User: The target is a bacterial protein of the C_GCAxxG_C_C family, and the binder is a nanobody.

Target sequence: MSRVSQAVELFQQDCACSQAILATYGETLGLDRNRALRLATGFAGGMRMGETCGAVTGALMVLGLRHGGDHSGTRRGRDAVYAAVQQFTSRFQQRNGSVICKDLLGCDISTPEGMQTARQQNLFKTKCTRMVQDAAEILEDMAPGLPPRHD

Starting nanobody: QVKLEESGGGSVQAGGSLRLSCAASGHLFNVLGMGWFRQVPGKEREGVARIGRWMGITWYADSVRDRFTISQDNAKNTVYLQMNSLKLEDTAIYYCTLKELKPSRDIEFEYVWGQGTQVTVSS

Folding the sequences together gives this model.
């Protein structure tokens, strides 16, 4: 199973979108799955406010792990992480029009009314699944040397 | 070890309502969601309803959609199944379930099962 398919499966199996991304890609970077689930919890549902999508914030945490290291305390290391974040968010916006959960869904799932709308319109299984897939694909496209994707 | 404590079953006339409760305790770190299966004697267990722990995403079997409502109180690690407009065919043993993500590199899940609660609907 590809890493993209693994991230999508975790989301479809009740991980939050942030958890699905971080648990899938963080493992390859030394972050065990249990800690990834716990770290990513607060970013779910647009940080519980309908703001930045959890698939995006999950990906940003992966980029920090990927580009963090001995250089993280230097200007060069920090600038590398910032550049990766800007590249990721630009590509995600090009695919989806926004990085904000309530813009992406057309409703604010931090409210009872928005949550009901999302359930009634099946937005988690359609739009949120696509957000997780897109975030995973962008992470793989940006990371040279990753195993080839199937399909 | 995760433990499930079920309550709320019983007997009711058709058209009536019941509410099931299931409280989870123990190490809940890898819990993805909770829900109910049911079993009529001589048949296989079937899924009834599920709610995801983190996003609150729900799923219902077609046979119970619009009659049953699943909800959760994450502060108490408890899920509830409100069963309205009960029919004779809803008679079954209802098992609370909890889905865990295993610590494996592959995607593997484990279900923890409650002891079961009898729901009986009579005419």
């Amino acid at each position: 199973m590809s890493r993209v398919s693994q991230a999508v499966e975790l989301f479809q199996q009740d991980c939050a979108c942030s958890q699905a991304i971080l648990a899938t890609y963080g493992e390859t970077l030394g972050l065990d799955r249990n800690r990834a689930l716990r770290l990513a919890t607060g970013f779910a549902g647009g940080m519980r406010m309908g703001e930045t999508c959890g698939a995006v914030t999950g990906a940003l945490m992966v980029l920090g792990l990927r580009h963090g290291g001995d250089h993280s305390g230097t200007r060069r290391g920090r600038d590398a992480v910032y550049a990766a974040v800007q590249q990721f968010t630009s590509r995600f916006q090009q695919r989806n029009g926004s990085v904000i959960c309530k813009d992406l869904l057309g409703c604010d799932i931090s409210t009872p009314e928005g949550m009901q709308t999302a359930r009634q319109q099946n937005l988690f299984k359609t739009k949120c699944t696509r957000m997780v897939q897109d975030a995973a694909e962008i992470l793989e496209d940006m990371a040279p040397g990753l195993p080839p994707r199937h399909d | 070890q995760v433990k499930l404590e079920e309550s709320g079953g019983g007997s009711v006339q058709a058209g009536g309502s019941l509410r099931l409760s299931c409280a989870a305790s123990g190490h809940l770190f890898n819990v993805l969601g909770m829900g109910w299966f049911r079993q009529v004697p001589g048949k296989e267990r079937e899924g009834v309803a599920r709610i995801g722990r983190w996003m609150g995403i729900t799923w219902y079997a077609d046979s119970v959609r619009d009659r049953f409502t699943i909800s959760q109180d994450n502060a108490k690690n408890t899920v509830y199944l409100q069963m309205n407009s009960l029919k004779l065919e809803d008679t079954a043993i209802y098992y609370c379930t909890l889905k865990e993500l295993k610590p494996s590199r592959d995607i593997e899940f484990e279900y923890v099962w409650g002891q079961g609660t009898q729901v009986t609907v009579s005419s």

What is the site like?

Advisor: It is largely helical, with loops supplying target D14, C15, A16 and R48. The nanobody's CDR1 lies by target D14 and N34, CDR2 reaches A16, T41 and F124, and CDR3 covers L10, Q13 and R33. Numbering is sequential along each chain, not an antibody scheme. All structures and binding effects here are predictions, not measurements.

User: Does the R50H+W54T+M55F variant bind more tightly than the starting design?

Advisor: No, predicted binding is weaker, so the starting design remains the current lead. H50 loses the salt bridge from R50 to target D14. T54 trades tryptophan's packing on target Q19 and T41 for hydrogen bonds to D14 and R119, while F55 keeps target A16 and F124 but leaves A44 and G45 for F11 and D14. The pose shifts, and the new contacts apparently fail to repay the losses.

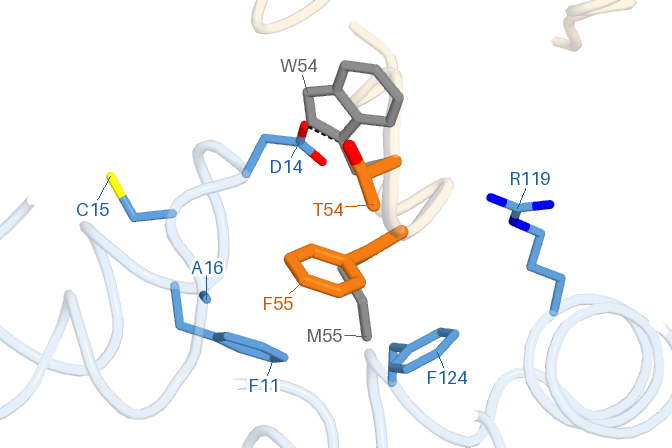
M55F and W54T near target F11, D14, R119 and F124, with the old binder laid onto the new pose (old side chains gray, new ones orange, target residues blue). Only one of the repeated predictions is pictured each time, with dashes for its possible hydrogen bonds; some don't hold up in repeat predictions, and the text doesn't count them.

User: Comment on whether G33S favors or disfavors binding.

Advisor: It strongly favors predicted binding, and this variant becomes the current lead. Glycine at this CDR1 position has no steady contact, whereas serine rests against target D14 and hydrogen bonds to it. Binder R50 also gains packing on D14. A small hydroxyl group probably gives the carboxylate another partner without crowding its existing ones.

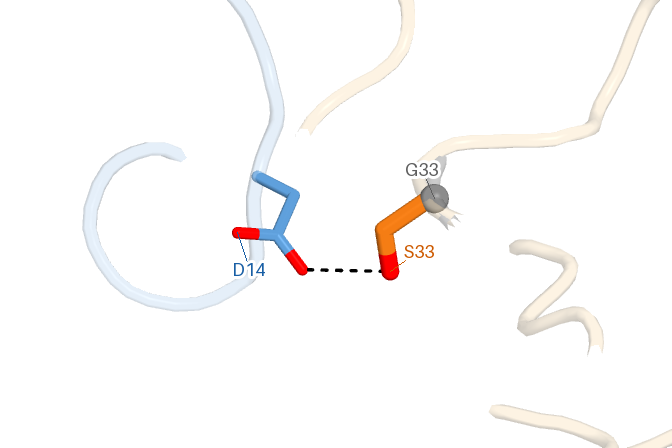
G33S beside target D14.

User: Estimate whether Y111R improves, impairs or maintains binding.

Advisor: It is predicted to impair binding, so Y111 stays. Neither residue at this CDR3 position steadily touches the target, yet binder I57 loses target F11, and binder K99 loses its hydrogen bond to the target Q13 backbone. The effect seems indirect, and the contacts do not show how it arises.

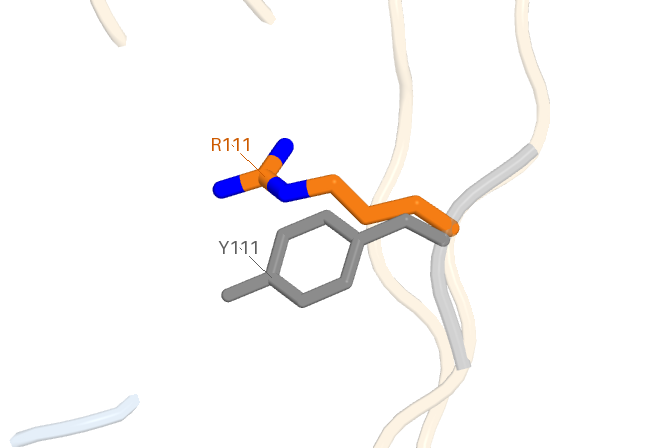
Y111R, with no target residue close enough to draw.

User: M55K+K99G: keep or toss, binding-wise?

Advisor: Toss; predicted binding worsens greatly, and no reliable pose emerges. In the current lead, M55 packs against target A16 and F124, while K99 hydrogen bonds to target Q13 and forms a salt bridge with D14. Putting a charge on a nonpolar patch could hurt, as could deleting the lysine's bonds.

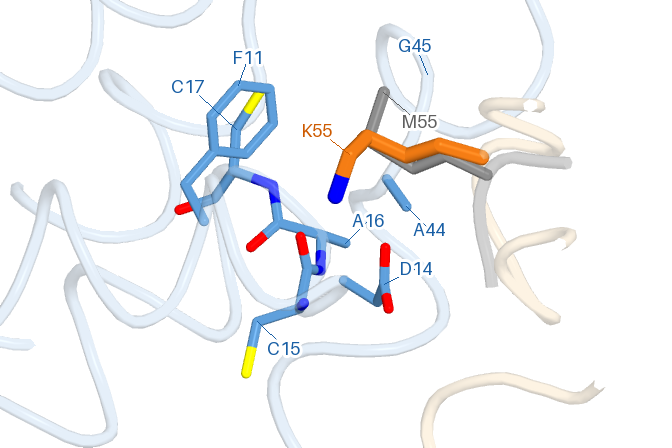
M55K laid onto the earlier design's pose, near target F11, D14, A16, A44 and G45.

User: With F29S, does the binder become less sticky toward the target?

Advisor: Yes, less sticky in the prediction, so the current lead stands. F29 in CDR1 lies against target N34 and R38. Serine still touches R38 and hydrogen bonds to N34, but that seemingly does not replace the broad surface of the ring.

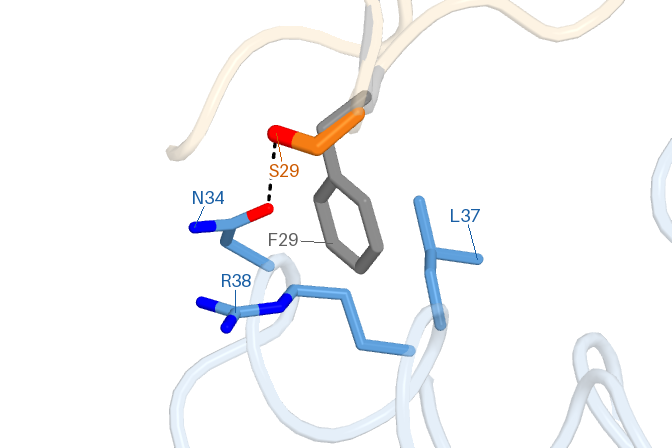
F29S near target N34, L37 and R38.

User: Does F29S+W54V+E110Y bind more tightly than the current lead?

Advisor: Yes, it is predicted to bind more tightly, and all three mutations carry forward. In CDR2, V54 keeps target T41, exchanges Q19 for A16 and adds a backbone hydrogen bond to R48. S29 touches only target R38, and position 110 has no steady contact before or after. Binder L32 gains target L37, while binder N30 now packs against target N34 instead of hydrogen bonding.

Since F29S alone is unfavorable, the gain presumably comes from the other mutations or the combination. Compact valine may let the loop settle better, though no variant isolates it.

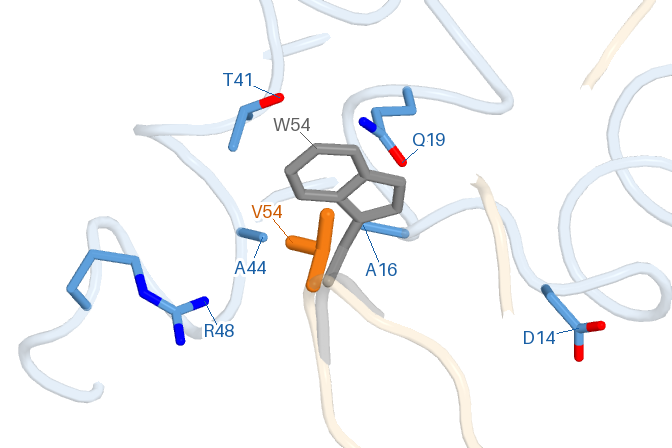
W54V near target A16, Q19, T41 and R48.

User: Does I57A+K99N+R105Q favor or disfavor binding?

Advisor: It strongly disfavors computed binding and is dropped, having no dependable pose. In the current lead, I57 covers target F11 and F124, K99 engages target Q13 and D14, and R105 touches target E27 and makes a backbone hydrogen bond to R33. Alanine offers less nonpolar surface and asparagine cannot form a salt bridge, but each mutation's share is unknown.

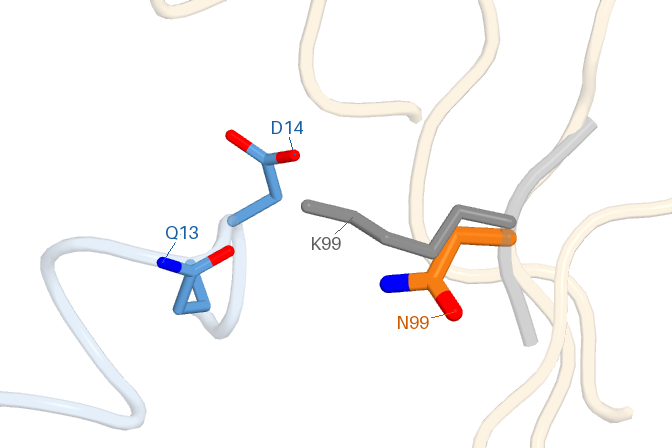
K99N laid onto the earlier design's pose, beside target Q13 and D14.

User: Would you expect S29P+R50E to improve, impair or maintain binding?

Advisor: It is expected to impair binding severely, so the current lead stays. The variant cannot be placed with confidence. R50E turns a salt-bridge partner of target D14 into a like charge, which probably repels it. Proline may also distort CDR1 where S29 meets target R38.

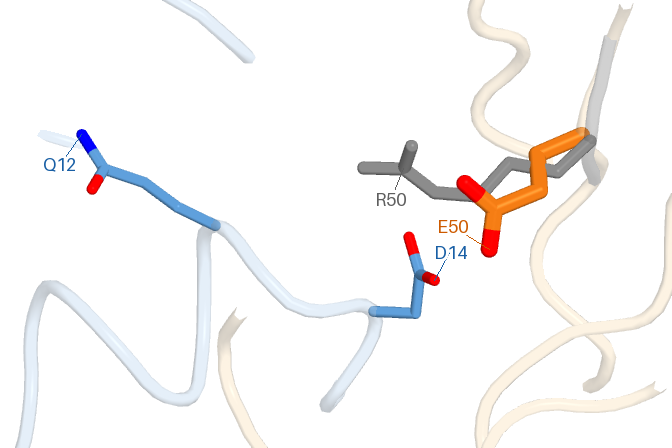
R50E laid onto the earlier design's pose, beside target Q12 and D14.

User: Keep or toss S33R?

Advisor: Toss; modelled binding worsens. Arginine replaces serine's hydrogen bond to target D14 with a salt bridge, and binder N30 regains its bond to target N34. However, binder L32 and R50 lose packing on target L37 and D14, respectively, and V54 loses its backbone bond to target R48. With binder R50 and K99 already pairing with D14, another long cation probably crowds the site.

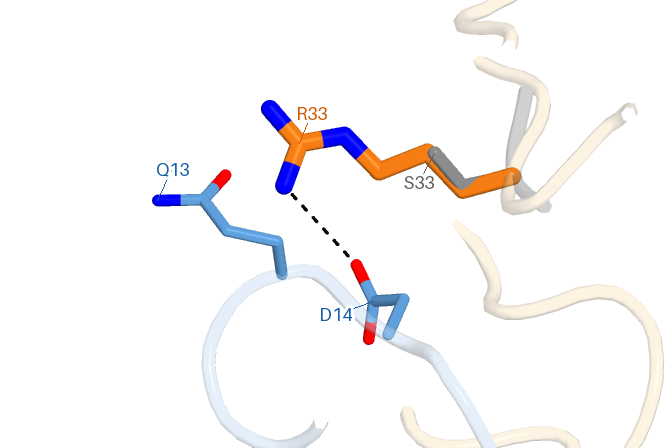
S33R beside target Q13 and D14.

User: Does S33Y+L101F+R105N make the binder less sticky?

Advisor: Yes, far less sticky by prediction, with no trustworthy pose, so it is set aside. S33 bonds to target D14, and L101 nestles among target L10, R33 and L37; aromatic rings may be too bulky for either spot. Shortening R105 could also disturb its contacts with target E27 and R33.

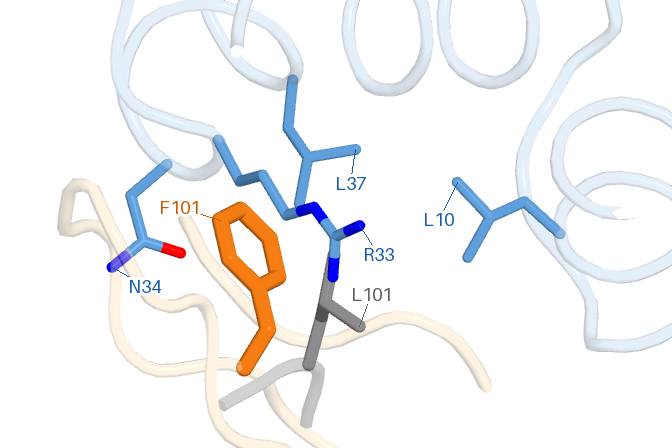
L101F laid onto the earlier design's pose, near target L10, R33, N34 and L37.

User: Does S33G+V54W+Y111R bind more tightly than the current lead?

Advisor: No, predicted binding is much weaker and the pose uncertain, so nothing carries forward. S33G removes the hydroxyl that bonds to target D14, and V54W restores bulk where valine meets target A16, T41 and R48. Y111R, away from the contacts, is already unfavorable alone. These costs plausibly add up.

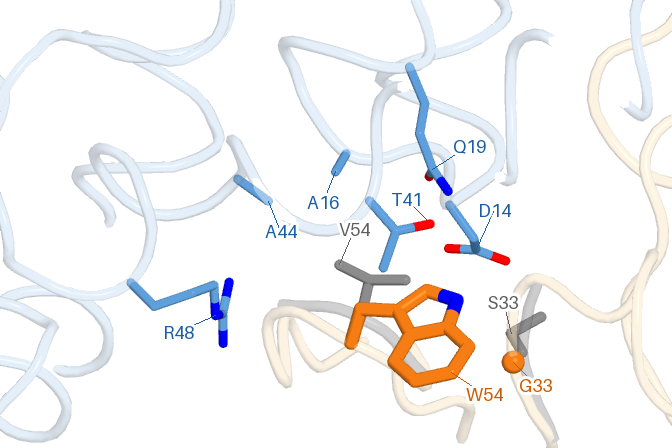
V54W and S33G laid onto the earlier design's pose, near target D14, A16, T41 and R48.

User: Comment on whether S104P+I107Q favors or disfavors binding.

Advisor: It disfavors modelled binding and is not kept. P104 loses serine's backbone hydrogen bond to target R33, and binder R105 and D106 lose theirs too. Q107 gives up isoleucine's packing on target Q6, E9 and L10. Gains elsewhere, such as binder F109 reaching target L10, do not appear to compensate. Proline may reshape CDR3, while polar glutamine may suit that helix face poorly.

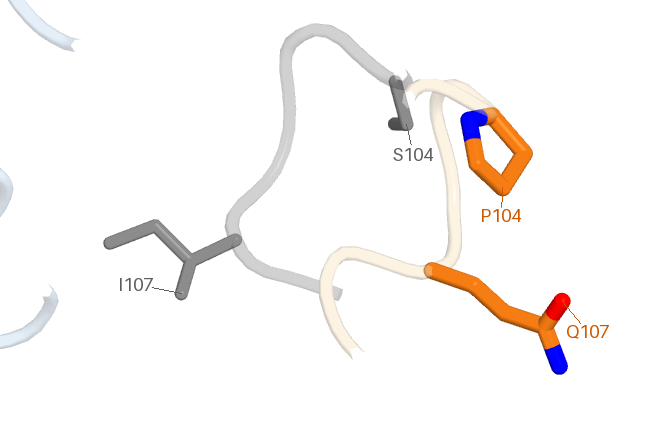
I107Q and S104P, with the old binder laid onto the new pose and no target residue close enough to draw.

User: Estimate the effect of S33A+G56R on binding.

Advisor: The prediction is that it impairs binding, leaving the current lead in place. A33 still touches target D14 but cannot supply serine's hydrogen bond. R56 keeps glycine's backbone bond to target R119 and adds no contact. The missing hydroxyl is the likelier cause, although the mutations are not separated.

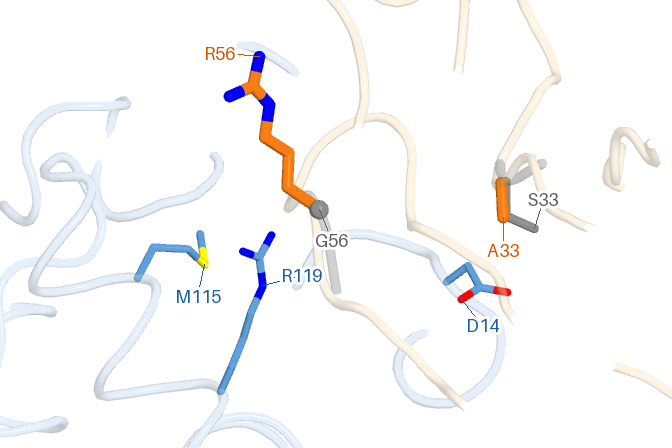
S33A and G56R near target D14, M115 and R119.

User: D106E: keep or toss?

Advisor: Either; predicted binding is about the same, and the current lead retains D106. Both residues hydrogen bond to target R33 through the backbone, which probably explains why a longer acidic side chain matters little.

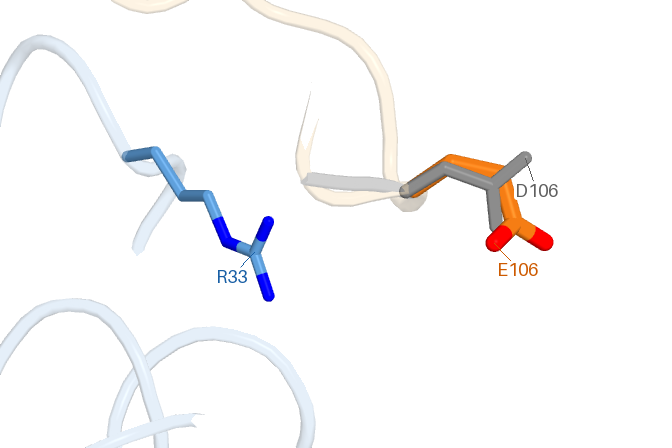
D106E beside target R33.

User: With K99Q+L101W, does the binder become less sticky?

Advisor: Yes, it is computed to be much less sticky and is dropped. No convincing pose is found. Glutamine might still hydrogen bond to target Q13, but it lacks lysine's charge for D14. Tryptophan may overfill leucine's place among target L10, R33 and L37.

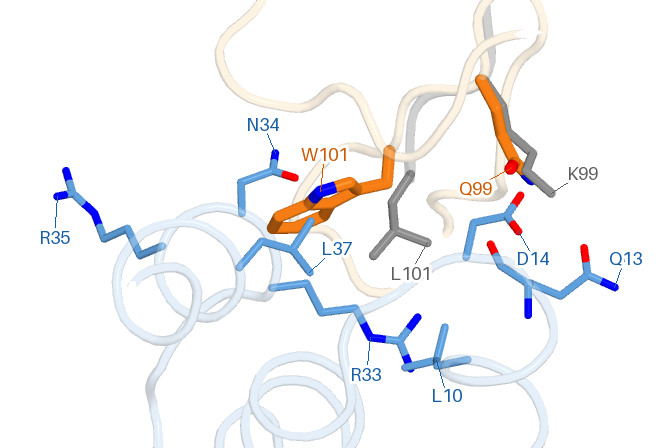
L101W and K99Q laid onto the earlier design's pose, near target L10, Q13, D14, R33 and L37.

User: Does S29G+S33P bind more tightly than the current lead?

Advisor: No, predicted binding is far weaker, so both serines stay. G29 loses target R38, and P33 touches target D14 without a hydrogen bond. Between them, binder N30 loses target N34, and L32 loses target D14 and C15. Flexible glycine and rigid proline may together alter the shape of CDR1.

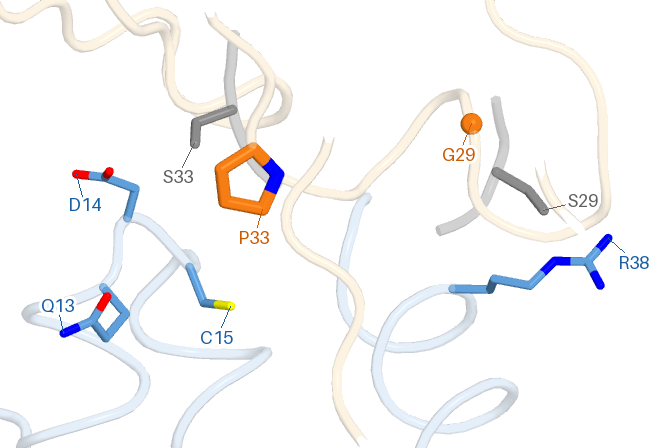
S33P and S29G near target Q13, D14, C15 and R38.

User: Does L32Q favor or disfavor binding?

Advisor: It disfavors computed binding, so L32 stays. Glutamine keeps leucine's contacts with target D14 and C15 but loses L37, while binder N30 switches from packing to hydrogen bonding with target N34. A nonpolar side chain seems better at bridging the target's loop and helix.

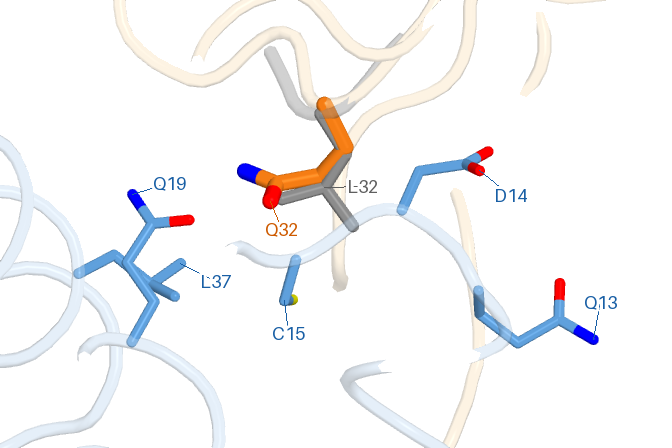
L32Q near target D14, C15 and L37.

User: Estimate whether N30T+E100R improves, impairs or maintains binding.

Advisor: It is predicted to improve binding and becomes the current lead. N30 touches only target N34, whereas T30 also reaches L37 and R38, plausibly helped by its methyl group. Position 100 in CDR3 has no steady contact either way, and binder K99 loses its bond to the target Q13 backbone. The added packing is a reasonable explanation, but the charge reversal could contribute too.

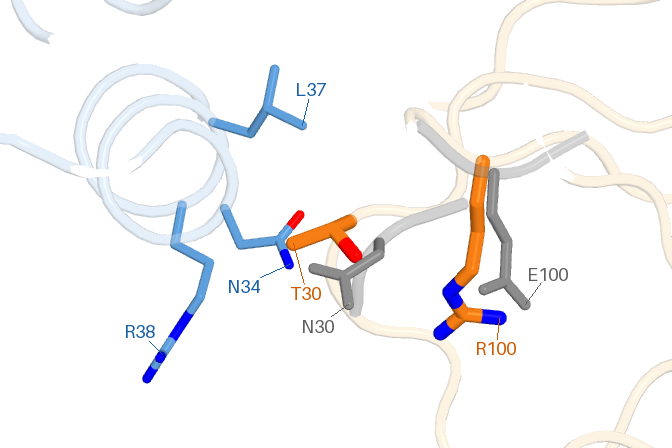
N30T and E100R, with target N34, L37 and R38.

User: Which design is best overall?

Advisor: The one carrying F29S+N30T+G33S+W54V+E100R+E110Y. It is predicted to bind far better than the start, with a confidently modelled interface.

Final sequence: QVKLEESGGGSVQAGGSLRLSCAASGHLSTVLSMGWFRQVPGKEREGVARIGRVMGITWYADSVRDRFTISQDNAKNTVYLQMNSLKLEDTAIYYCTLKRLKPSRDIEFYYVWGQGTQVTVSS

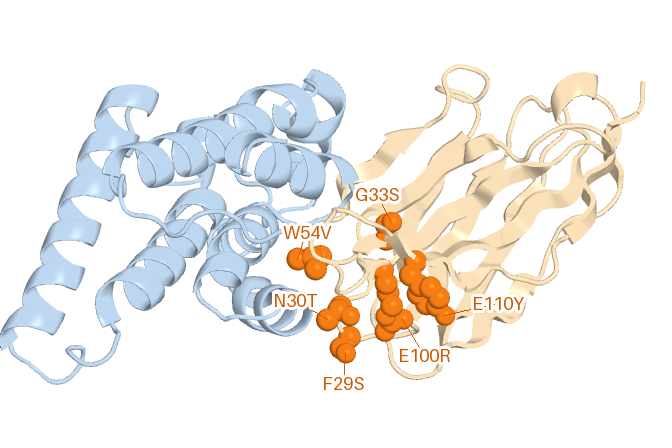
The whole final complex, with the target pale blue, the binder pale orange and side chains that differ from the start as orange spheres.

User: What does this target want from a binder?

Advisor: The predictions favor surrounding target D14 with two positive side chains, binder R50 and K99, and a small hydrogen-bond donor, S33. Serine has the clearest support, since the charged pair changes only alongside other mutations.

Around that center, they favor modestly sized packing groups: binder T30, L32 and L101 near target L37; V54, M55 and I57 across target A16, T41 and F124; and I107 on target L10. Binder residues 104 to 106 hold target R33 through their backbone, so loop shape probably matters most there.

The predictions discourage bulk at binder position 33, glutamine at 32 and arginine at 111. Less certainly, because the mutations come in groups, they discourage losing the positive charge at 50 or 99, aromatic rings at 101, and prolines in the contacting loops.